Scientist: The target is a copper resistance CopC family protein from Steroidobacteraceae, possibly just one domain of it. The binder is a minibinder of 64 residues.
Target sequence: MSTRMLAALVMTFIATAAMAHSTLKSTVPPSDSVLSASPPEVVINFNEPARLVSVIVARAGAPERKLQFTPVAESTTFNVAAPALENGRNEIKWRALSKDGHPISGTIVIVVKPAAATPKSP
Starting binder sequence: DEDRRYFRRLIREFLREIRRRYDRDSEEFYDLMEILNAIRDYARRNVREAIEAAEWMIEYIESQ

Here is the predicted structure of the unmutated complex.
């Protein structure tokens, strides 16, 4: 029996599904992370090359803050150094374009909660 | 129809900003022109998302 026919069919099906889902691969830290302090960087990984256009930090009751990143043409990986996240819930909203001009965006939720916080009222 | 009219205006602005800010021989110029053309092609499938992409790119260029 032809294992090659089965492999070709599976590869075709997988390729179609991957194209339909070809956006964000992962982030470091992952969304919904709870950290004791602001991470030294945020890494955004895409399944396909993309161009990162903007990254902002949003917090309830505060103005949005733009984060700096190295502008590169297209890449599957972008490092956003020194996000300087404050204590509490931070939404890191990113915007990118895929190679075909399709706009993609997402939000990374990071909660900064000092691990050694002593329950002392001010 | 209003979306396509607005999109055409955005593309003209995007092109103007590319030509004003970047040397024709630079890698940035060629990269941005490729993006502009990709957005125009994508607009045939979804003009509202293409508008969004063009607005993001104009904001990007202005922030440089």
């Amino acid at each position: 029996m032809s294992t090659r026919m089965l492999a070709a069919l599976v590869m075709t099906f997988i390729a179609t599904a991957a194209m339909a889902h070809s956006t964000l691969k992962s982030t470091v830290p992952p969304s919904d992370s709870v950290l004791s302090a602001s991470p030294p960087e945020v890494v955004i990984n895409f399944n396909e090359p993309a161009r990162l256009v903007s990254v902002i930090v949003a917090r309830a009751g505060a103005p949005e803050r733009k984060l700096q990143f190295t502008p590169v043409a297209e890449s599957t990986t972008f490092n956003v150094a020194a996000p300087a996240l404050e204590n509490g819930r931070n939404e890191i909203k990113w915007r990118a374009l895929s190679k075909d001009g399709h706009p993609i965006s997402g939000t990374i939720v990071i909660v900064v909660k000092p691990a050694a916080a002593t329950p002392k009222s001010p | 129809d209003e979306d396509r009219r607005y999109f055409r205006r955005l593309i003209r602005e995007f092109l103007r900003e590319i030509r004003r800010r970047y040397d024709r021989d630079s890698e940035e110029f060629y990269d941005l022109m490729e993006i502009l053309n990709a957005i125009r092609d994508y607009a045939r499938r979804n003009v509202r998302e293409a508008i969004e992409a063009a607005e993001w790119m104009i904001e990007y260029i202005e922030s440089q």
Where on the target does the binder sit, and what holds it there?

Colleague: Everything we discuss here, structures and outcomes alike, comes from a model's prediction and not from an experiment. The modelled site combines strands and loops. The target's strands contribute Arg51, Val53, Arg95, Ala96, Leu97 and the stretch from Gly101 to Ser105. Its loops add Lys66, Val72, Ala73, Glu74, Lys99 and Asp100. So there is a greasy middle around Val53, Leu97 and Pro103, with charged residues around it.

The binder uses its second and third helices. On helix 2, Ile35 lies against target Arg51, and Tyr42 covers Gly101, His102 and Pro103 while hydrogen bonding to His102. On helix 3, Glu49 hydrogen bonds to His102 and touches Pro103, which Ala53 also meets. Trp56 spreads over Arg95, Leu97, Pro103 and Ile104. Met57 reaches Leu97, Glu59 forms a salt bridge with Arg95, and Tyr60 rests on Val53.

Scientist: Start with Tyr60, near the end of helix 3. What does the swap p.Tyr60Arg do to the parent sequence?

Colleague: It is predicted to be strongly deleterious, so the parent sequence stays as it is. The tyrosine lies against the target's Val53. With arginine there, the model can't place the binder with any certainty, so no new contact can be trusted. A likely reason is that a charged side chain is a poor partner for a greasy valine.

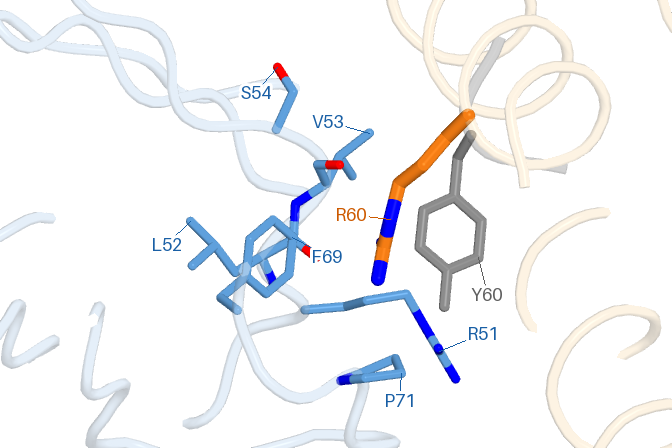
Close-up of p.Tyr60Arg laid onto the earlier design's pose, with the old side chain in gray, the new one in orange and target residues Arg51, Leu52, Val53, Ser54, Phe69 and Pro71 in blue. These views use one predicted model apiece and draw its polar contacts as dashes; the text follows the consensus of the predictions, so the two can differ.

Scientist: One position back on helix 3 is Glu59. How does p.Glu59Pro fare?

Colleague: Strongly deleterious, according to the predictions, and it is not kept. Glu59 pairs its negative charge with the positive charge of the target's Arg95. Proline has no charge to offer, and the model shows it making no lasting contact with the target. Proline also tends to disrupt helices, so this swap alone can't say whether the lost charge or a disturbed helix matters more.

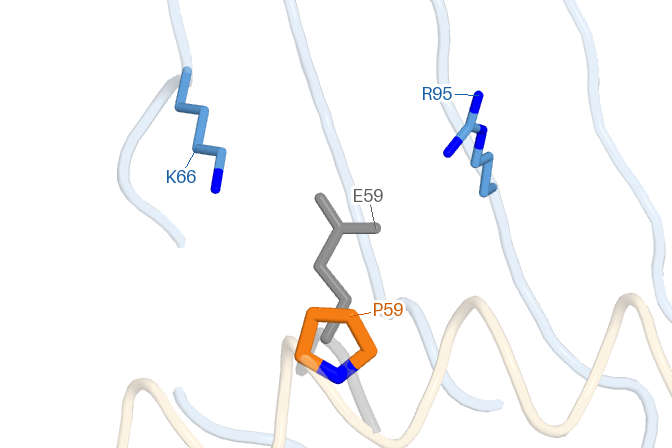
Close-up of p.Glu59Pro, with target residues Lys66 and Arg95.

Scientist: Next is Ala53, in the middle of helix 3. What about p.Ala53Arg?

Colleague: This design, too, is predicted to be strongly deleterious, and the parent sequence is unchanged. Alanine is a small side chain resting against the target's Pro103. Once arginine replaces it, the predicted placement of the binder becomes unreliable. The probable problem is size: a long, charged side chain has to fit where a very small one sat.

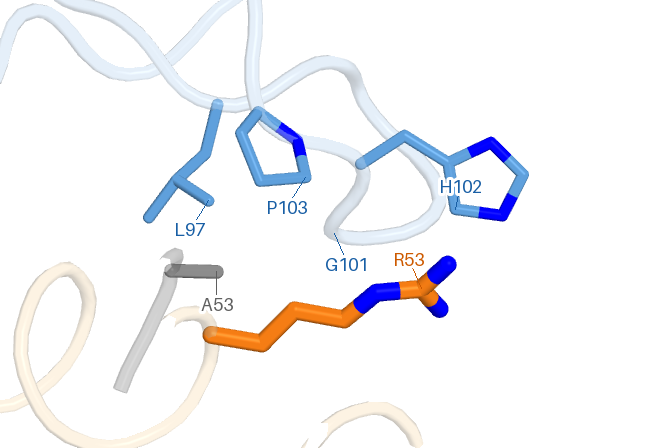
Close-up of p.Ala53Arg, with target residues Leu97, Gly101, His102 and Pro103.

Scientist: Over on helix 2, p.Ile39Leu exchanges one greasy residue for another. What is the outcome?

Colleague: The predictions call it strongly deleterious, and it is dropped. In the parent sequence Ile39 only grazes the target's Leu97 and Gly101. With leucine, the model loses its firm idea of how the two proteins meet. The two side chains match in size and greasiness, so neither the contacts nor simple chemistry explains so large an effect.

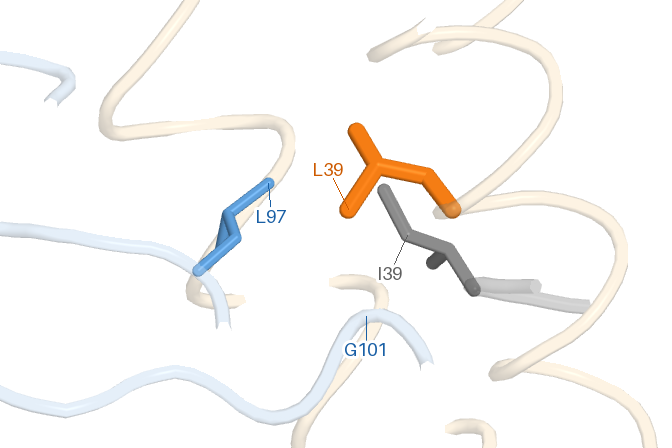
Close-up of p.Ile39Leu, with target residues Leu97 and Gly101.

Scientist: Trp56 has the widest set of contacts. What happens with p.Trp56Phe, which keeps an aromatic ring?

Colleague: It is predicted to be deleterious, and by a wide margin, so tryptophan remains. Trp56 covers Arg95, Leu97, Pro103 and Ile104 on the target. The phenylalanine version gives no dependable binding arrangement to compare with that. Phenylalanine is aromatic but smaller, so it probably can't cover as much of this surface.

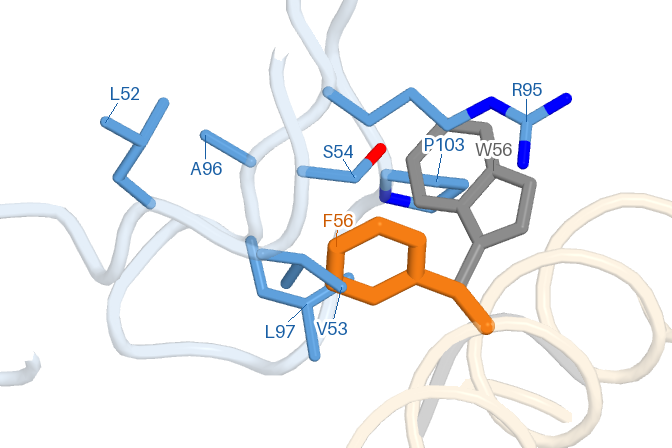
Close-up of p.Trp56Phe laid onto the earlier design's pose, with target residues Leu52, Val53, Ser54, Arg95, Ala96, Leu97 and Pro103.

Scientist: Now a helix 2 residue, Glu34. What does p.Glu34Gln do?

Colleague: This swap is predicted to be beneficial, and it is carried forward, so the parent sequence now has Gln34. Neither the glutamate nor the glutamine makes a lasting contact with the target. The swap removes a negative charge at nearly constant size, but the contacts don't show why that helps.

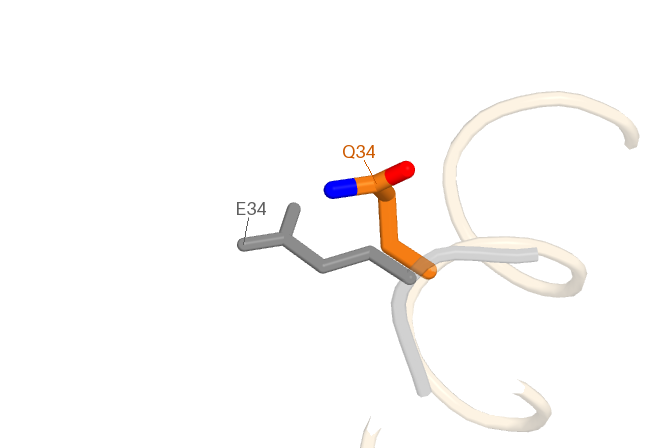
Close-up of p.Glu34Gln, with no target residue close enough to be drawn.

Scientist: With Gln34 in place, p.Trp56Phe is tried again. Does the new background change its outcome?

Colleague: No, it is again predicted to be strongly deleterious and is left out. Trp56 has the same partners as before, namely Arg95, Leu97, Pro103 and Ile104. Phenylalanine once more leaves the model without a trustworthy complex. The smaller ring remains the likely reason, and Gln34 doesn't make up for it.

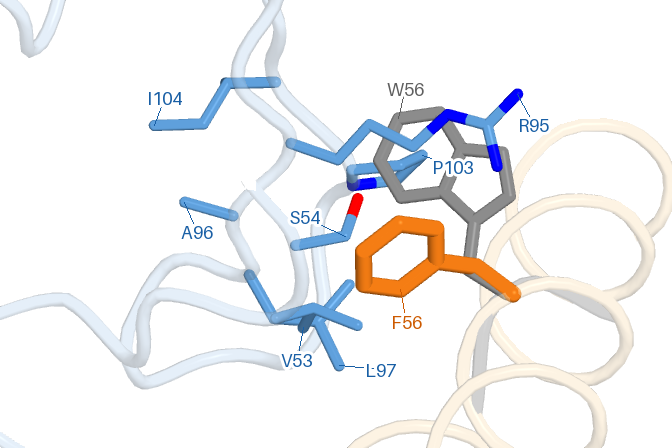
Close-up of p.Trp56Phe laid onto the earlier design's pose, with target residues Val53, Ser54, Arg95, Ala96, Leu97, Pro103 and Ile104.

Scientist: Back to Glu59, this time with a residue that suits helices: p.Glu59Leu. How does that design do?

Colleague: Its predicted effect is strongly deleterious, and glutamate stays. The salt bridge to the target's Arg95 is again what the swap takes away, and no reliable pose replaces it. Leucine is at home in a helix, so helix disruption is an unlikely cause here. The lost negative charge opposite an arginine is the simpler explanation, and it fits the proline result too.

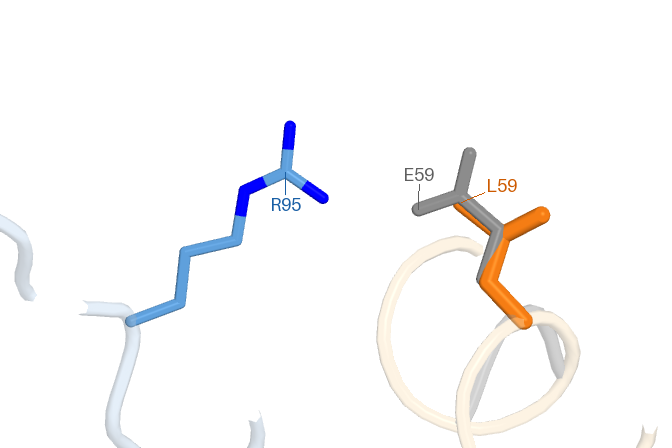
Close-up of p.Glu59Leu laid onto the earlier design's pose, with target residue Arg95.

Scientist: Asp31 sits early in helix 2. What does p.Asp31Leu change?

Colleague: It is predicted to be deleterious, though less severely than the swaps at Glu59, and the parent sequence keeps its aspartate. Asp31 only brushes the target's Arg51. Leucine turns instead to Val72 and Ala73, and the binder's Tyr42 also picks up contact with Asp100. The design therefore gains contacts and still comes out behind. Giving up a negative charge near an arginine may cost more than the new greasy contacts return.

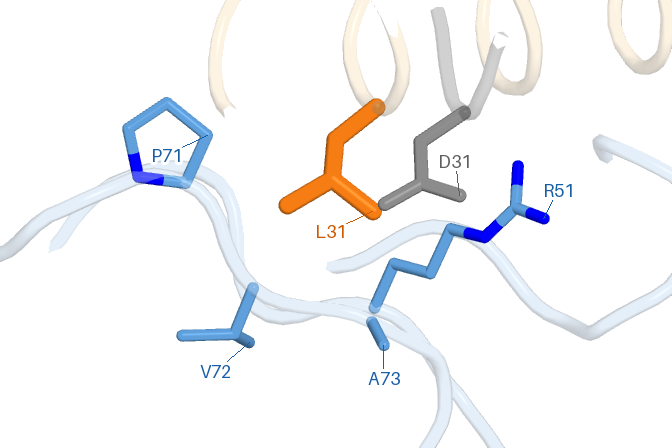
Close-up of p.Asp31Leu, with target residues Arg51, Pro71, Val72 and Ala73.

Scientist: At Glu49, on helix 3, p.Glu49Asp keeps the charge but shortens the side chain. What is the result?

Colleague: Deleterious, the model predicts, and glutamate is retained. Glu49 hydrogen bonds to the target's His102 and lies against Pro103. Aspartate keeps the Pro103 contact but loses the hydrogen bond. The shorter side chain probably falls short of the histidine.

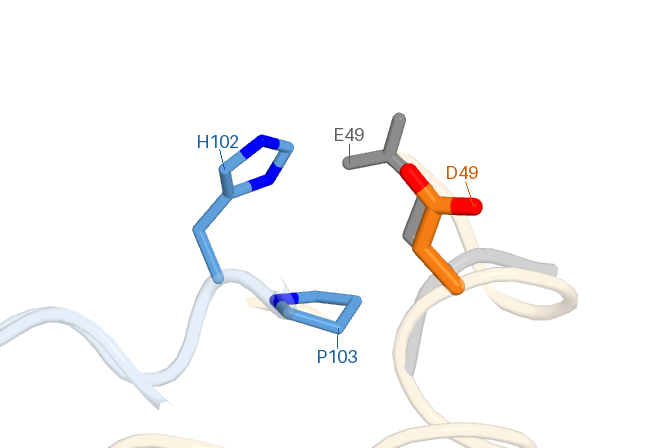
Close-up of p.Glu49Asp, with target residues His102 and Pro103.

Scientist: Trp56 comes up once more, now with a branched, greasy residue: p.Trp56Ile. What do the predictions say?

Colleague: They rate it strongly deleterious, so the parent sequence holds on to its tryptophan. The broad contact with Arg95, Leu97, Pro103 and Ile104 has no dependable replacement, because the model can't settle how this variant docks. Isoleucine is greasy but much smaller than tryptophan. Loss of size fits this result and both phenylalanine results.

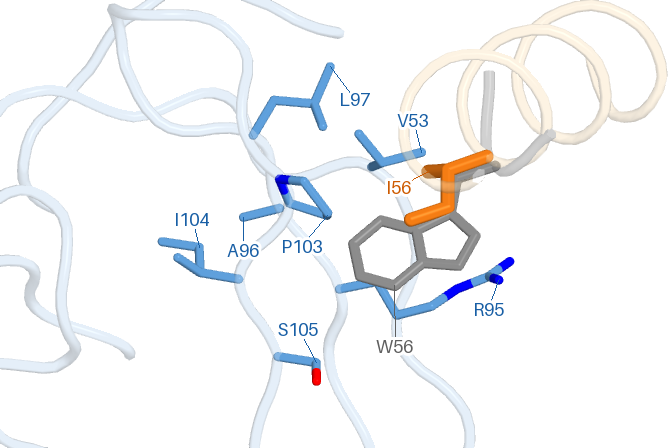
Close-up of p.Trp56Ile, with target residues Val53, Arg95, Ala96, Leu97, Pro103, Ile104 and Ser105.

Scientist: Ile35 lies against the target's Arg51 from helix 2. What does p.Ile35Thr do there?

Colleague: It is predicted to be beneficial, and Thr35 joins Gln34 in the parent sequence. Threonine itself does little, with only a light touch on Arg51 and Leu97. The gains are in its neighbours: Ala53 now meets Leu97, and Met57 reaches Arg51. A smaller, more polar side chain may leave room for them, though that is an inference.

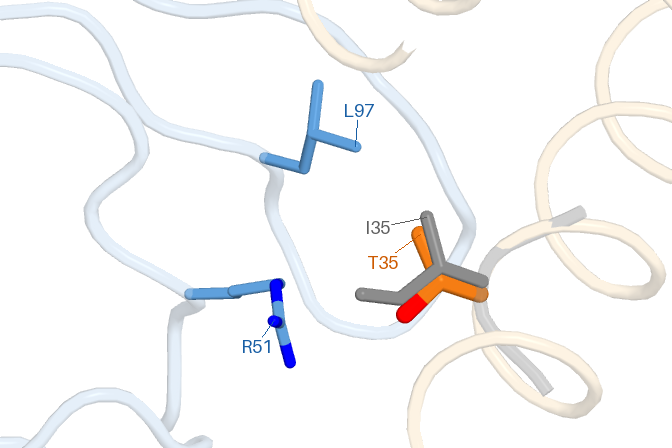
Close-up of p.Ile35Thr, with target residues Arg51 and Leu97.

Scientist: In this new parent sequence, what does p.Ile39His do?

Colleague: The swap is predicted to be strongly deleterious and goes no further. Ile39 now lies properly against the target's Leu97, and histidine keeps that contact. Around it, however, Ala53 and Trp56 both lose their hold on Leu97, while Tyr60 gains Phe69. Histidine is more polar than isoleucine, which probably suits this greasy patch poorly.

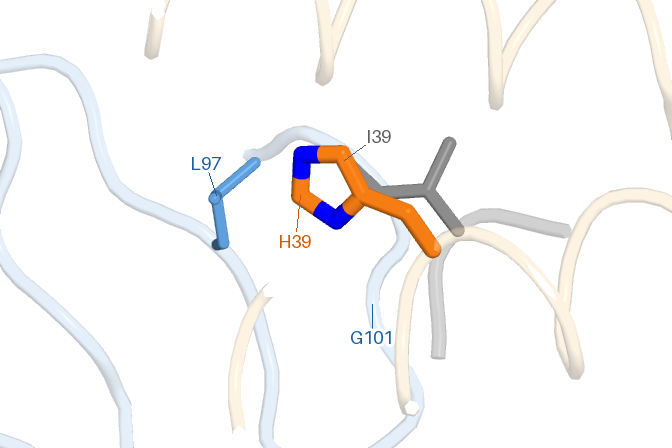
Close-up of p.Ile39His, with target residues Leu97 and Gly101.

Scientist: Glu52 is on helix 3, near Pro103. How does p.Glu52Asp compare?

Colleague: It is predicted to be neutral, and the parent sequence keeps glutamate. Glu52 has only a faint contact with the target's Pro103, and the shorter aspartate has no lasting one. The charge is the same and little contact was at stake, which fits the absence of a clear effect.

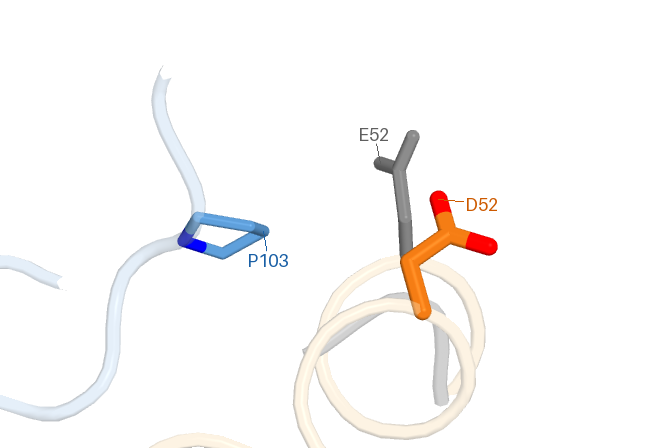
Close-up of p.Glu52Asp, with target residue Pro103.

Scientist: Met57 now touches Arg51, Val53 and Leu97. What happens with p.Met57Glu?

Colleague: A strongly deleterious effect is predicted, and methionine stays. None of its three contacts can be traced in the variant, whose placement on the target is too uncertain to read. A negative charge could suit Arg51, but it is a poor match for Val53 and Leu97, which is the likelier source of the trouble.

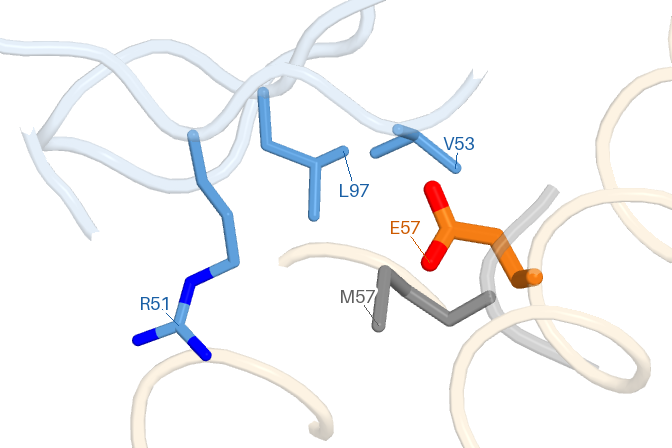
Close-up of p.Met57Glu, with target residues Arg51, Val53 and Leu97.

Scientist: And p.Met57Val, which keeps that position greasy?

Colleague: Neutral, as far as the model can tell, so the swap is not adopted. Valine still meets the target's Leu97 but gives up Arg51 and Val53. Trp56 shifts as well, gaining Val53 and losing Leu97. Valine is smaller but still greasy, which may be why this position accepts it and not glutamate.

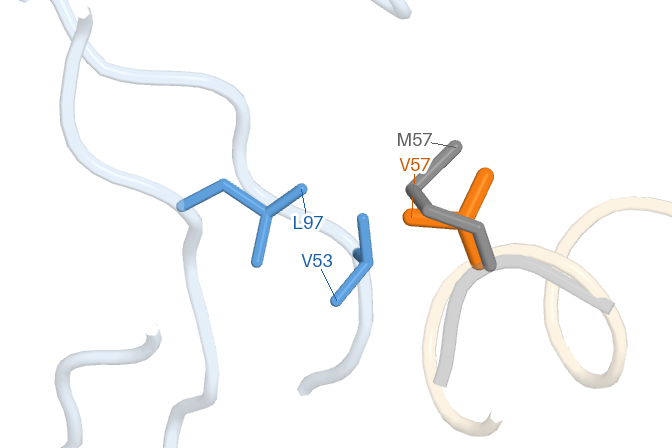
Close-up of p.Met57Val, with the old binder laid onto the new pose and target residues Val53 and Leu97.

Scientist: Ala38, on helix 2, faces the loop around Lys99. What does p.Ala38Arg do?

Colleague: It is predicted to be beneficial, and Arg38 enters the parent sequence. Alanine merely skims Lys99, Asp100 and Gly101. Arginine forms a salt bridge with the target's Glu74, hydrogen bonds to the backbone of Lys99 and lies along that residue. Elsewhere, Asp31 now forms a salt bridge with Arg51 and Tyr60 reaches Val72, while Met57 lets go of Arg51. The long, positive side chain probably helps by pairing with Glu74.

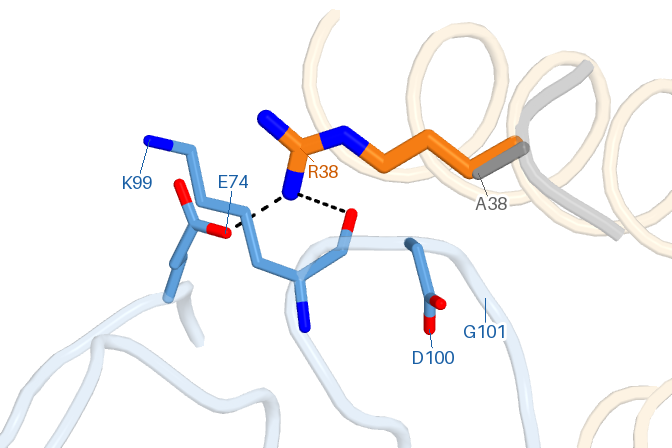
Close-up of p.Ala38Arg, with target residues Glu74, Lys99, Asp100 and Gly101.

Scientist: Which design is the overall best, then?

Colleague: The one that carries p.Glu34Gln, p.Ile35Thr and p.Ala38Arg together. It is predicted to be far better than the starting design, with a confidently modelled interface.
Final binder sequence: DEDRRYFRRLIREFLREIRRRYDRDSEEFYDLMQTLNRIRDYARRNVREAIEAAEWMIEYIESQ

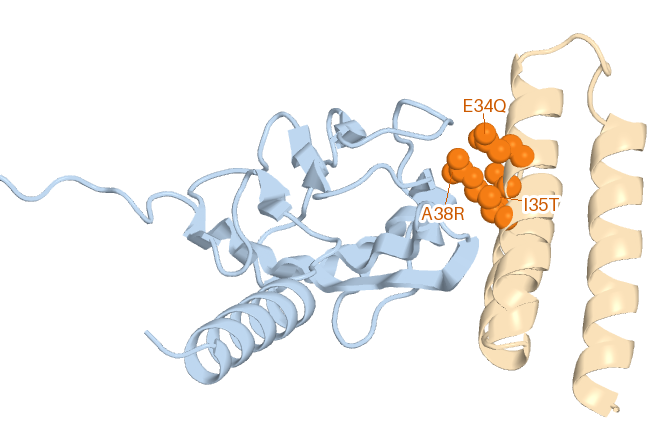
The whole final complex, with the target in pale blue, the binder in pale orange and the side chains that differ from the start as orange spheres.

Scientist: What does this target want from a binder?

Colleague: The predictions favor a greasy centre with matched charges around it. For the centre, they favor a tryptophan at position 56, since both smaller greasy replacements fail there. Position 57 should stay greasy: valine is tolerated and glutamate is not. Position 39 is best left as isoleucine, although the failure of leucine remains unexplained. At position 53 a small residue is favored over arginine, and at position 60 tyrosine is favored over arginine. Those last two rest on a single swap each.

Around the centre, charge should answer charge. A glutamate at 59 faces the target's Arg95, and losing it is costly with either replacement. An aspartate at 31 suits Arg51, and an arginine at 38 suits Glu74. The final model also pairs the binder's Arg45 with Asp100 and lays Tyr42 over Asp100, Gly101 and His102, but neither position is varied, so their importance is untested. Glutamate is preferred to aspartate at 49, while at 52 either will do.

Threonine at 35 and glutamine at 34 are also favored, the latter without a visible reason. What to avoid is a charge pressed against Val53 or Leu97, a bulky residue in place of Ala53, or a trimmed Trp56. More contacts alone are no guarantee either, as p.Asp31Leu shows.